# Side-Chain Changes in a Minibinder for Ribosomal Protein bS21

The starting design is a 94-residue minibinder that sets a β-sheet and a helix against its target, the small ribosomal subunit protein bS21 from Magnetococcus marinus.

Target sequence: MRVDVYDNNVDQAIRVLKKKMNREGMFREMKKRKFFEKPSERRRRKKAEAIRRLRKKLRRASLAGLG

Starting binder: SLLIELVWKREVGDITRTFTVAVNEDGGGFHVQLIRRIYRKGELVVRPVLGEHEAEGVFELFDYIRKAMKEAVKLAEIEEKEQIEIEAELAAAQ

Computed backbone of the complex, before any changes:
């Protein structure tokens, strides 16, 4: 979809773009694809990933010490 | 695939300037490009990609779109002013 910027009003053009996306159901499709993740949820996920990586690294180091 | 285009365009004398923020979806996020096109007397002269961004979510996507287009408009205003000044200097030199 295409939206033109009039009178250098970028904020208005973005409002028009969001309205068109909503009318065409694009936000609903993006939710199905899980493109929406709150910043707090993303931070929790990334923190959990970091902890998992650390635990895996420590487990490998323990196994290497056995051999 | 191309999802969204936000387009700014202005003509000053023989020069037409466009900025396009083009958004493509690539399976896990949004790939965003800021593309400049300059036309002289209707013919495309320059088409650089000025910026690229990978956005993971909708908030980040629109934040980039807004910032990129606002910066593009500022650049164009500076360039238009310089064009007008140069053209005036050339006219005065006759």
């Amino acid at each position: 979809m295409r939206v033109d910027v009039y009178d250098n009003n970028v904020d208005q053009a973005i409002r028009v773009l969001k309205k068109k996306m909503n009318r065409e159901g694009m936000f609903r499709e993006m939710k199905k694809r899980k493109f929406f993740e709150k910043p707090s949820e993303r931070r929790r996920r990334k923190k959990a990933e970091a902890i998992r990586r650390l635990r895996k690294k420590l487990r490998r180091a323990s196994l290497a010490g056995l051999g | 695939s191309l999802l969204i285009e936000l387009v700014w365009k202005r003509e000053v004398g023989d020069i037409t300037r466009t900025f396009t923020v083009a958004v493509n979806e690539d399976g896990g996020g949004f790939h965003v490009q800021l593309i400049r096109r300059i036309y002289r007397k209707g013919e495309l002269v320059v088409r650089p990609v000025l910026g690229e961004h990978e956005a993971e979510g909708v908030f980040e996507l629109f934040d980039y779109i807004r910032k990129a287009m606002k910066e593009a408009v500022k650049l164009a205003e500076i360039e238009e002013k310089e064009q007008i000044e140069i053209e005036a200097e050339l006219a005065a030199a006759q």

All structures and binding outcomes here are computed predictions, not laboratory measurements.

The binder's first strand pairs with the target's N-terminal strand: binder Leu3, Glu5 and Val7 form backbone hydrogen bonds with target Met1, Val3 and Val5. Alongside, binder Ile4, Phe62, Ile65 and Met69 cover a largely hydrophobic surface that includes target Val10, Ile14, Leu17, Met21 and Phe27.

Polar contacts complete the interface. Binder Trp8, Arg10 and Glu77 hydrogen-bond to target Asn8, while salt bridges join binder Arg66 and Lys70 to target Asp11, and binder Glu25 to target Arg33. Each candidate is made from, and compared with, the current lead, initially this design.

## 1. I4L and G28N

Introducing I4L and G28N into the binder leaves its predicted affinity about unchanged. On the first strand, leucine covers target Leu17 and Met21 just as its isomer isoleucine does. The new loop asparagine only grazes target Glu41. Neither mutation is kept.

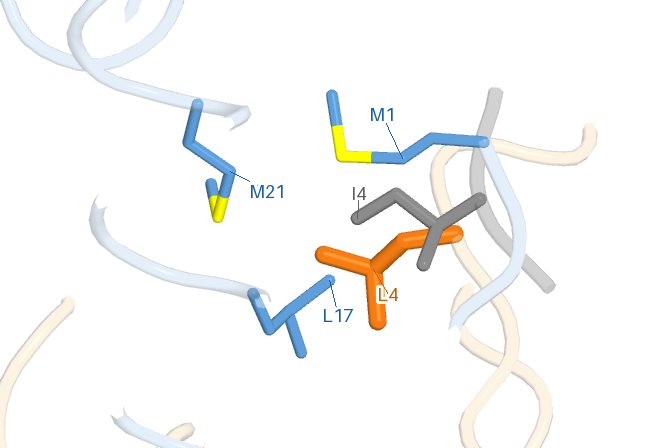
I4L beside target Met1, Leu17 and Met21, with the old side chain gray, the new one orange and target residues blue. Here and below, any dashes link polar atoms that lie close in one sampled model; some don't hold up in repeat predictions, and the text doesn't count them.

## 2. V7R and F62L

The sequence containing V7R and F62L is predicted to bind about as tightly as the current lead. Binder Arg7 preserves the strand pairing and forms a salt bridge with target Asp4, but approaches the like-charged target Arg2. On the binder helix, the smaller Leu62 loses target Met21. Gains and losses may offset, and the lead stands.

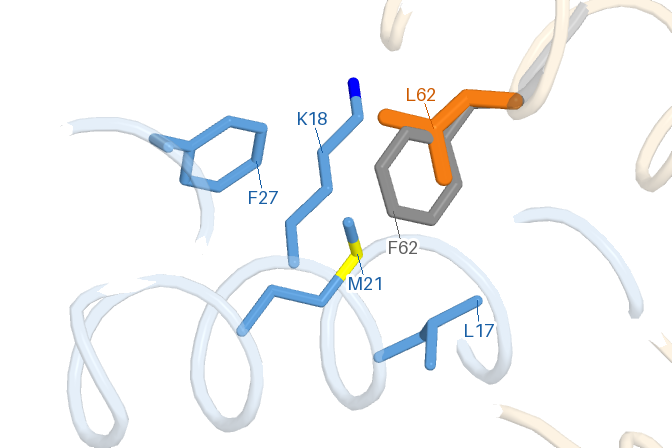
F62L near target Leu17, Lys18, Met21 and Phe27, with the old binder overlaid on the new pose.

## 3. R10K and I65M

With R10K and I65M, modelled binding comes out about equal to the lead's. Binder Lys10 lacks arginine's hydrogen bond to target Asn8, and Met65, on the binder helix, exchanges target Ile14 for Leu17. The starting design remains the lead.

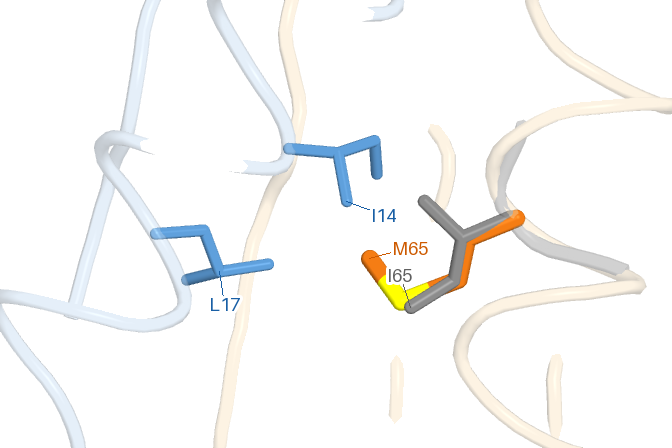
I65M near target Ile14 and Leu17, with the old binder overlaid on the new pose.

## 4. L2P and I4L

Introducing L2P and I4L increases predicted affinity. Binder Pro2, in the loop before the first strand, brushes target Met1, where leucine had no steady contact. Binder position 4 keeps target Met21 and trades Leu17 for Met1 and Met26, flexible nonpolar partners for a leucine.

Because I4L brings no gain in candidate 1, proline may help by restricting the backbone, alone or in concert with binder Leu4. Both mutations are carried forward.

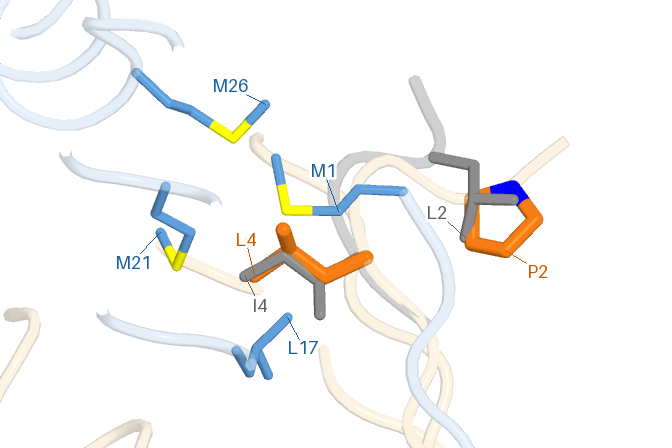
I4L and L2P near target Met1, Leu17, Met21 and Met26, with the old binder overlaid on the new pose.

## 5. P48E and I65M

The sequence containing P48E and I65M is predicted to bind more tightly. Binder position 65 again switches from target Ile14 to Leu17. Position 48, on the binder's fourth strand, has no lasting target contact before or after.

Replacing proline restores a backbone NH and may steady the sheet. Alternatively, methionine may offer a benefit that R10K masks in candidate 3. Both mutations enter the current lead.

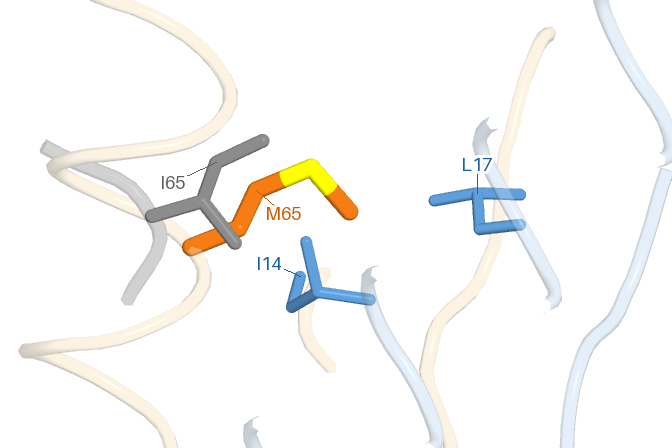
I65M beside target Ile14 and Leu17.

## 6. V7F and F62V

With V7F and F62V, computed binding comes out about level with the lead. Binder Phe7 spreads across target Arg2 and Asp4, where valine reaches only Arg2. Binder Val62 gives up target Leu17, Met21 and Phe27, keeping Lys18 and adding Ile14. Extra strand packing may compensate for the smaller helix residue. Neither is retained.

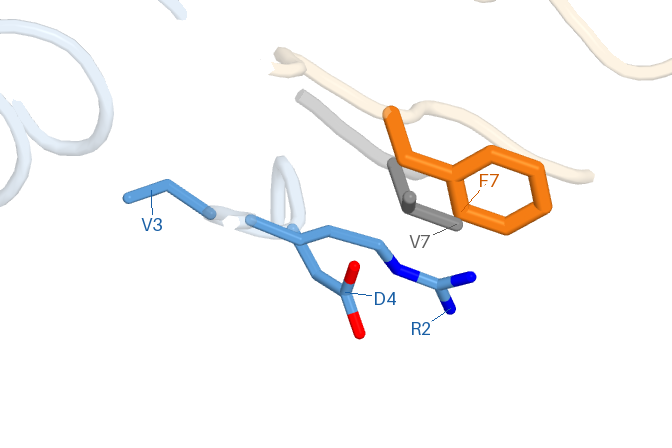
V7F beside target Arg2, Val3 and Asp4.

## 7. G28N and K67E

Introducing G28N and K67E leaves predicted affinity essentially where it was. Binder Asn28, like the glycine it replaces, only skims target Phe35. On the binder helix, Glu67 meets target Ile51, whereas lysine had no steady partner. The sheet gains contacts farther along that target helix, but binder Leu4 loses target Met26 and binder Phe62 loses target Leu17. The lead stands.

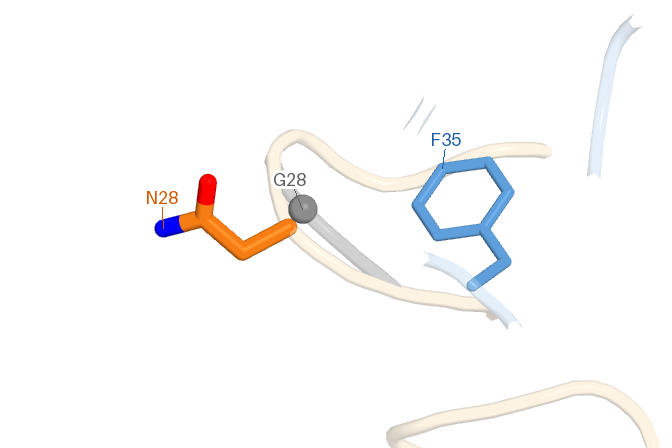
G28N near target Phe35, with the old binder overlaid on the new pose.

## 8. E5W and V7Q

The sequence containing E5W and V7Q binds with much the same predicted tightness. Binder Trp5 rests on target Arg2 as glutamate does, while binder Gln7 loses valine's packing there. Both keep their backbone hydrogen bonds, which probably explains why such different side chains are tolerated. Neither is adopted.

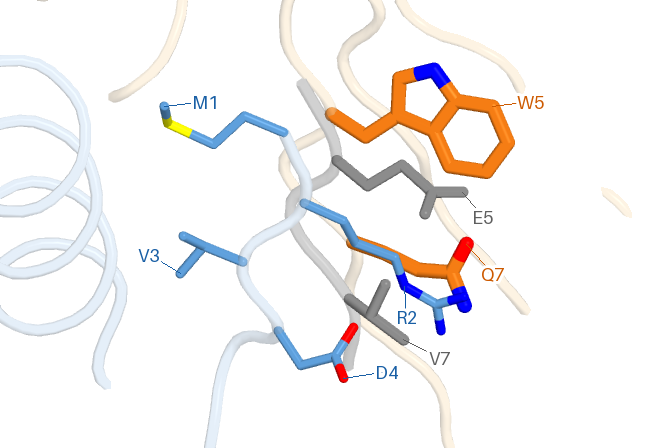
V7Q and E5W along target Met1, Arg2, Val3 and Asp4.

## 9. V7Y and R66Y

With V7Y and R66Y, predicted binding roughly matches the current lead. Binder Tyr7 extends its packing to target Asp4. Binder Tyr66 replaces the salt bridge to target Asp11 with a hydrogen bond and lies against target Val10 and Ile14. The pose shifts, and binder Lys70 loses its bridge too. New packing seems to balance lost charge pairing, and the candidate is set aside.

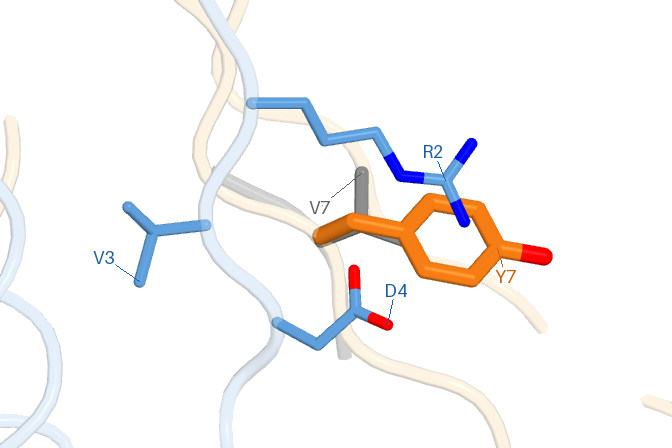
V7Y near target Arg2, Val3 and Asp4, with the old binder overlaid on the new pose.

## 10. V7R and D26H

Introducing V7R and D26H makes little difference to computed affinity, although the pose shifts. Binder Arg7 again sits between an attractive target Asp4 and a repulsive target Arg2. At binder loop position 26, neither aspartate nor histidine holds a steady contact. The lead is unchanged.

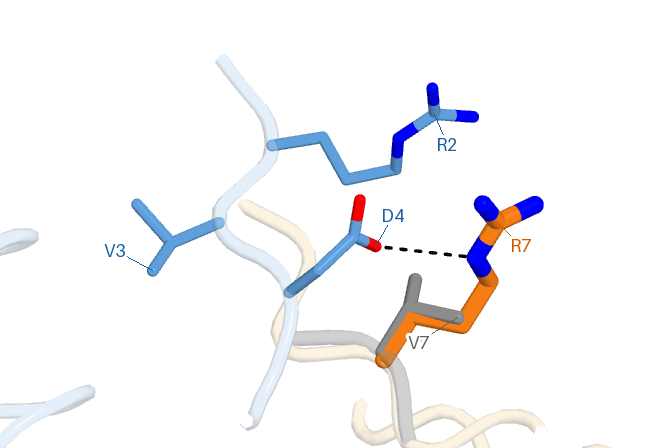
V7R near target Arg2, Val3 and Asp4, with the old binder overlaid on the new pose.

## 11. L3F and W8F

The sequence containing L3F and W8F is expected to bind about as tightly as the lead. Binder Phe3 keeps target Met26 and reaches Met30. Binder Phe8 still touches target Val5 and Asn8, but lacks the ring NH with which tryptophan can donate a hydrogen bond. Neither mutation is kept.

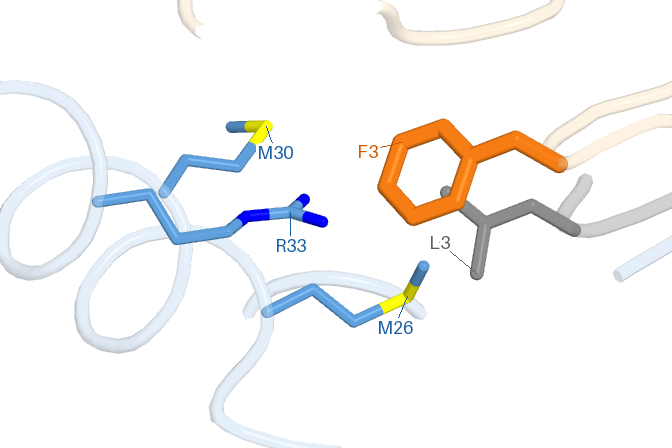
L3F beside target Met26, Met30 and Arg33.

## 12. F62T and V73T

With F62T and V73T, both on the binder helix, modelled binding comes out about the same. Binder Thr62 retains only target Lys18, and binder Thr73 lightly touches target Asn8 and Val10 in place of valine's packing on Asn8. The contacts do not readily explain why shedding so much packing costs so little. The lead stands.

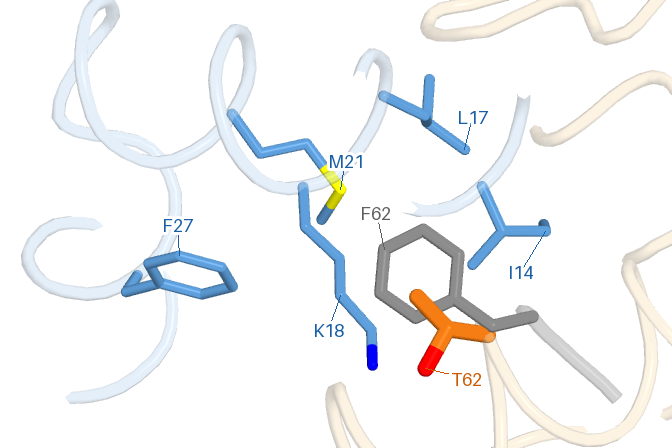
F62T beside target Ile14, Leu17, Lys18, Met21 and Phe27.

## 13. L6M and F30V

Introducing L6M and F30V leaves predicted affinity about unchanged. Binder Met6 keeps leucine's partners, target Val3, Val5, Ala13 and Ile14, and adds Val10, so either nonpolar chain appears to suit this pocket. On the third strand, binder position 30 trades target Met30 for Phe36. Neither mutation goes forward.

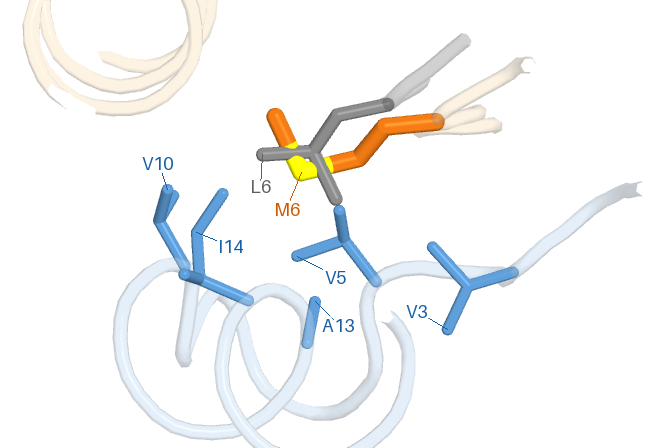
L6M among target Val3, Val5, Val10, Ala13 and Ile14.

## 14. E25D and F62W

The sequence containing E25D and F62W is predicted to bind more loosely. Binder Asp25, on the second strand, keeps the salt bridge to target Arg33 but lies near the like-charged target Glu37. Binder Trp62 retains target Leu17, Lys18 and Met21 while losing Phe27. Repulsion, an awkwardly large ring or both could be responsible, and the pair is rejected.

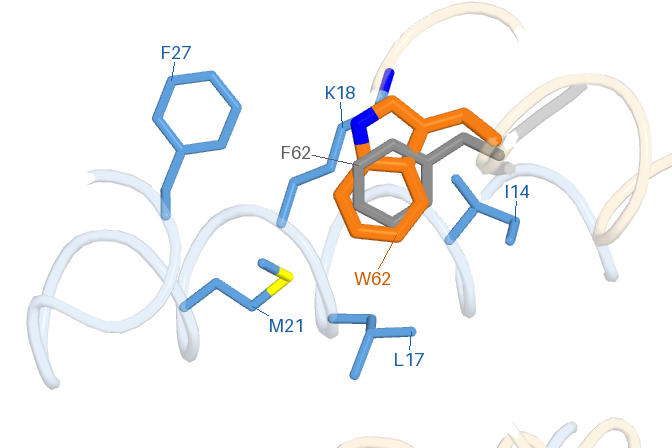
F62W beside target Ile14, Leu17, Lys18, Met21 and Phe27.

## 15. E5Y and A55E

With E5Y and A55E, computed binding comes out weaker than for the current lead. Binder Tyr5 preserves the strand pairing and the packing on target Arg2. On the fourth strand, binder Glu55 makes a faint new contact with target Arg42. Binder Leu6 loses target Ala13, but that also happens in neutral candidates, so the cause is unclear. Both mutations are dropped.

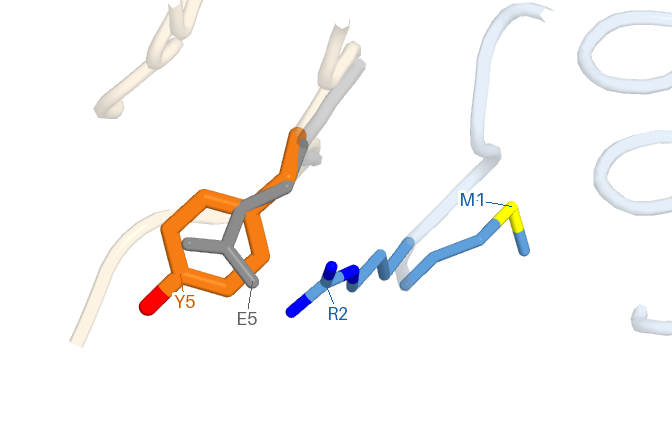
E5Y beside target Met1 and Arg2.

## 16. V7E and V58I

Introducing V7E and V58I has little effect on predicted affinity. Binder Glu7 mirrors the arginine tried there, forming a salt bridge with target Arg2 while facing the like charge of target Asp4. On the binder helix, position 58 exchanges target Phe36 for Phe27 and Met30, one nonpolar surface for another. The lead is retained.

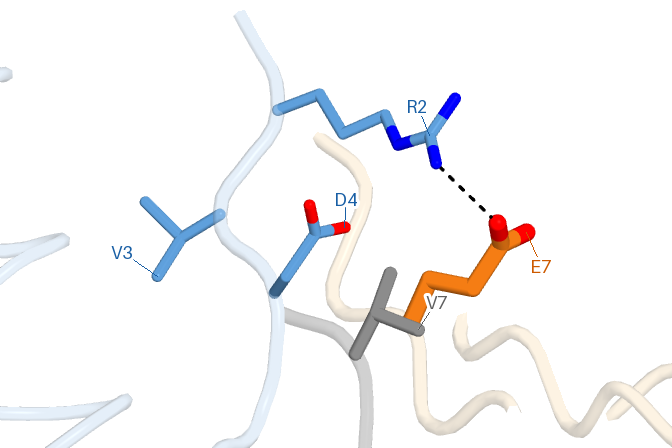
V7E beside target Arg2, Val3 and Asp4.

## 17. W8L and D26K

The sequence containing W8L and D26K binds about as tightly as the lead in the prediction. Binder Leu8 covers target Val5 without the hydrogen bond to target Asn8, and binder loop position 26 still has no steady partner. As with W8F, that bond appears dispensable. Neither mutation is kept.

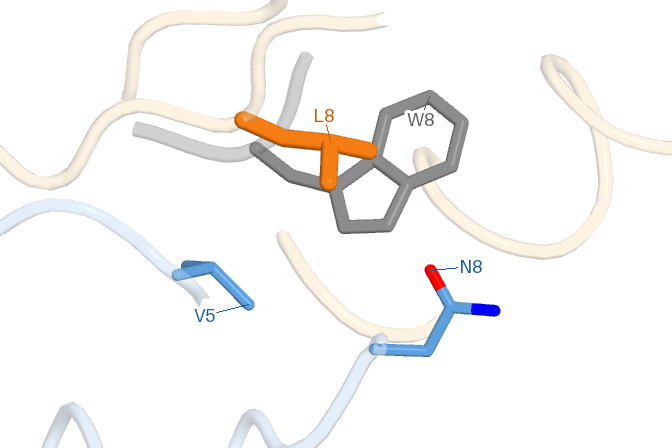
W8L beside target Val5 and Asn8.

## 18. R10H and F62Q

With R10H and F62Q, predicted binding comes out weaker. Binder His10 loses the hydrogen bond to target Asn8, and binder Gln62 keeps only target Lys18. A polar amide may sit poorly beside this nonpolar patch, but R10K and F62T shed the same contacts in neutral candidates, so neither loss alone explains the result. The lead stands.

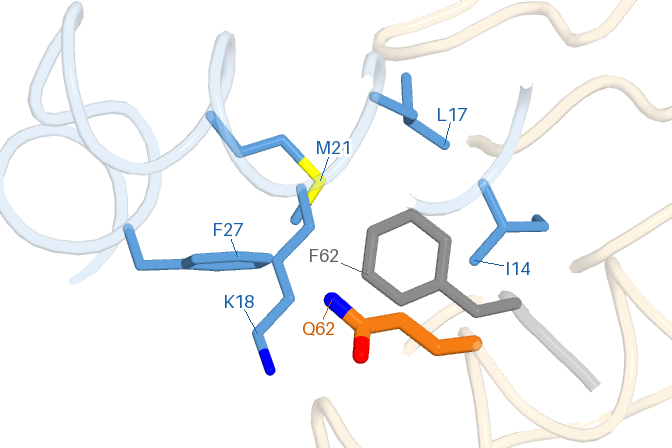
F62Q beside target Ile14, Leu17, Lys18, Met21 and Phe27.

## 19. F62L and K67E

Introducing F62L and K67E slightly increases predicted affinity. Binder Leu62 keeps target Lys18 and Phe27 but releases Leu17 and Met21, while binder Glu67 gains target Ile51. The pose shifts, and binder Leu34, Val49 and Leu50 engage target Leu54, Lys57 and Leu58, respectively.

An acidic residue plausibly suits this lysine- and arginine-rich target helix. Each mutation appears earlier in a neutral pair, however, so the small gain may depend on their combination. Both are kept.

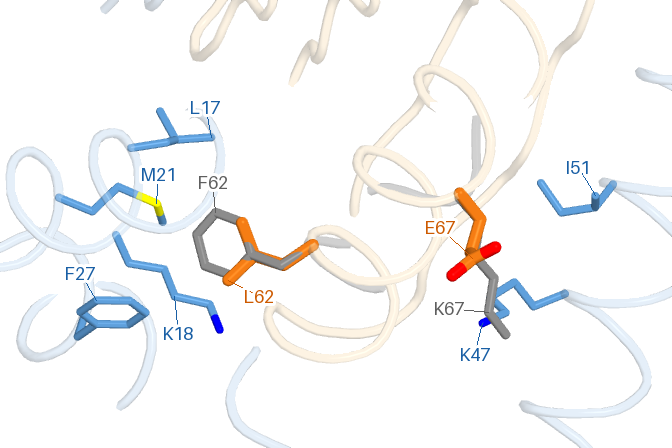
F62L and K67E near target Leu17, Lys18, Met21, Phe27, Lys47 and Ile51, with the old binder overlaid on the new pose.

## The resulting design

Candidate 19 is the best overall. It carries L2P, I4L, P48E, F62L, I65M and K67E, and its predicted binding is far better than the starting design's, although the modelled interface is only moderately confident.

Final binder: SPLLELVWKREVGDITRTFTVAVNEDGGGFHVQLIRRIYRKGELVVREVLGEHEAEGVFELLDYMREAMKEAVKLAEIEEKEQIEIEAELAAAQ

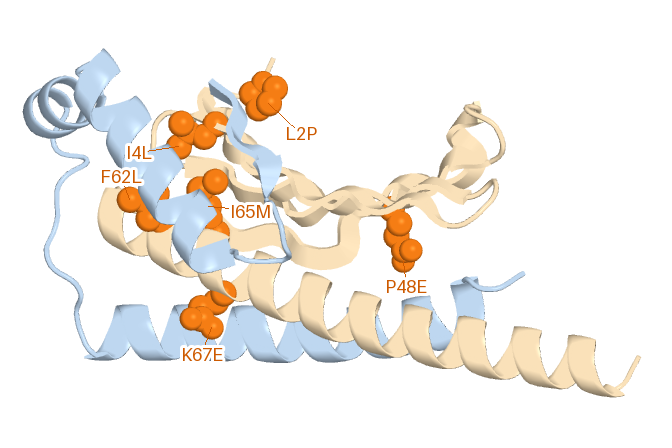
The final complex, with the target pale blue, the binder pale orange and side chains that differ from the start as orange spheres.

## What this target wants from a binder

The predictions favor an edge strand that pairs with target Met1, Val3 and Val5 through the backbone of binder positions 3, 5 and 7. Position 7 accepts varied side chains, and neither charge shows an advantage between target Arg2 and Asp4. Nonpolar side chains at binder positions 3, 4, 6, 8, 65 and 69 cover the target's strand and neighboring helices. The clearest gains come from pairs: binder Pro2 with Leu4, and Glu48 with Met65.

The favored pose also engages the target's basic C-terminal helix. Binder Leu34, Leu50, Tyr64 and Leu75 supply packing, while binder Glu56, Glu60 and Glu71 form salt bridges among target Arg43, Lys46 and Arg55, though none of these binder positions is varied here. Binder Leu62 with Glu67 is slightly favored, so position 62 need not be aromatic.

The combinations to avoid are F62W with E25D, F62Q with R10H, and E5Y with A55E, with no single mutation isolated as the cause. Larger rings that merely add contacts along the first strand bring no predicted gain in the pairs tried.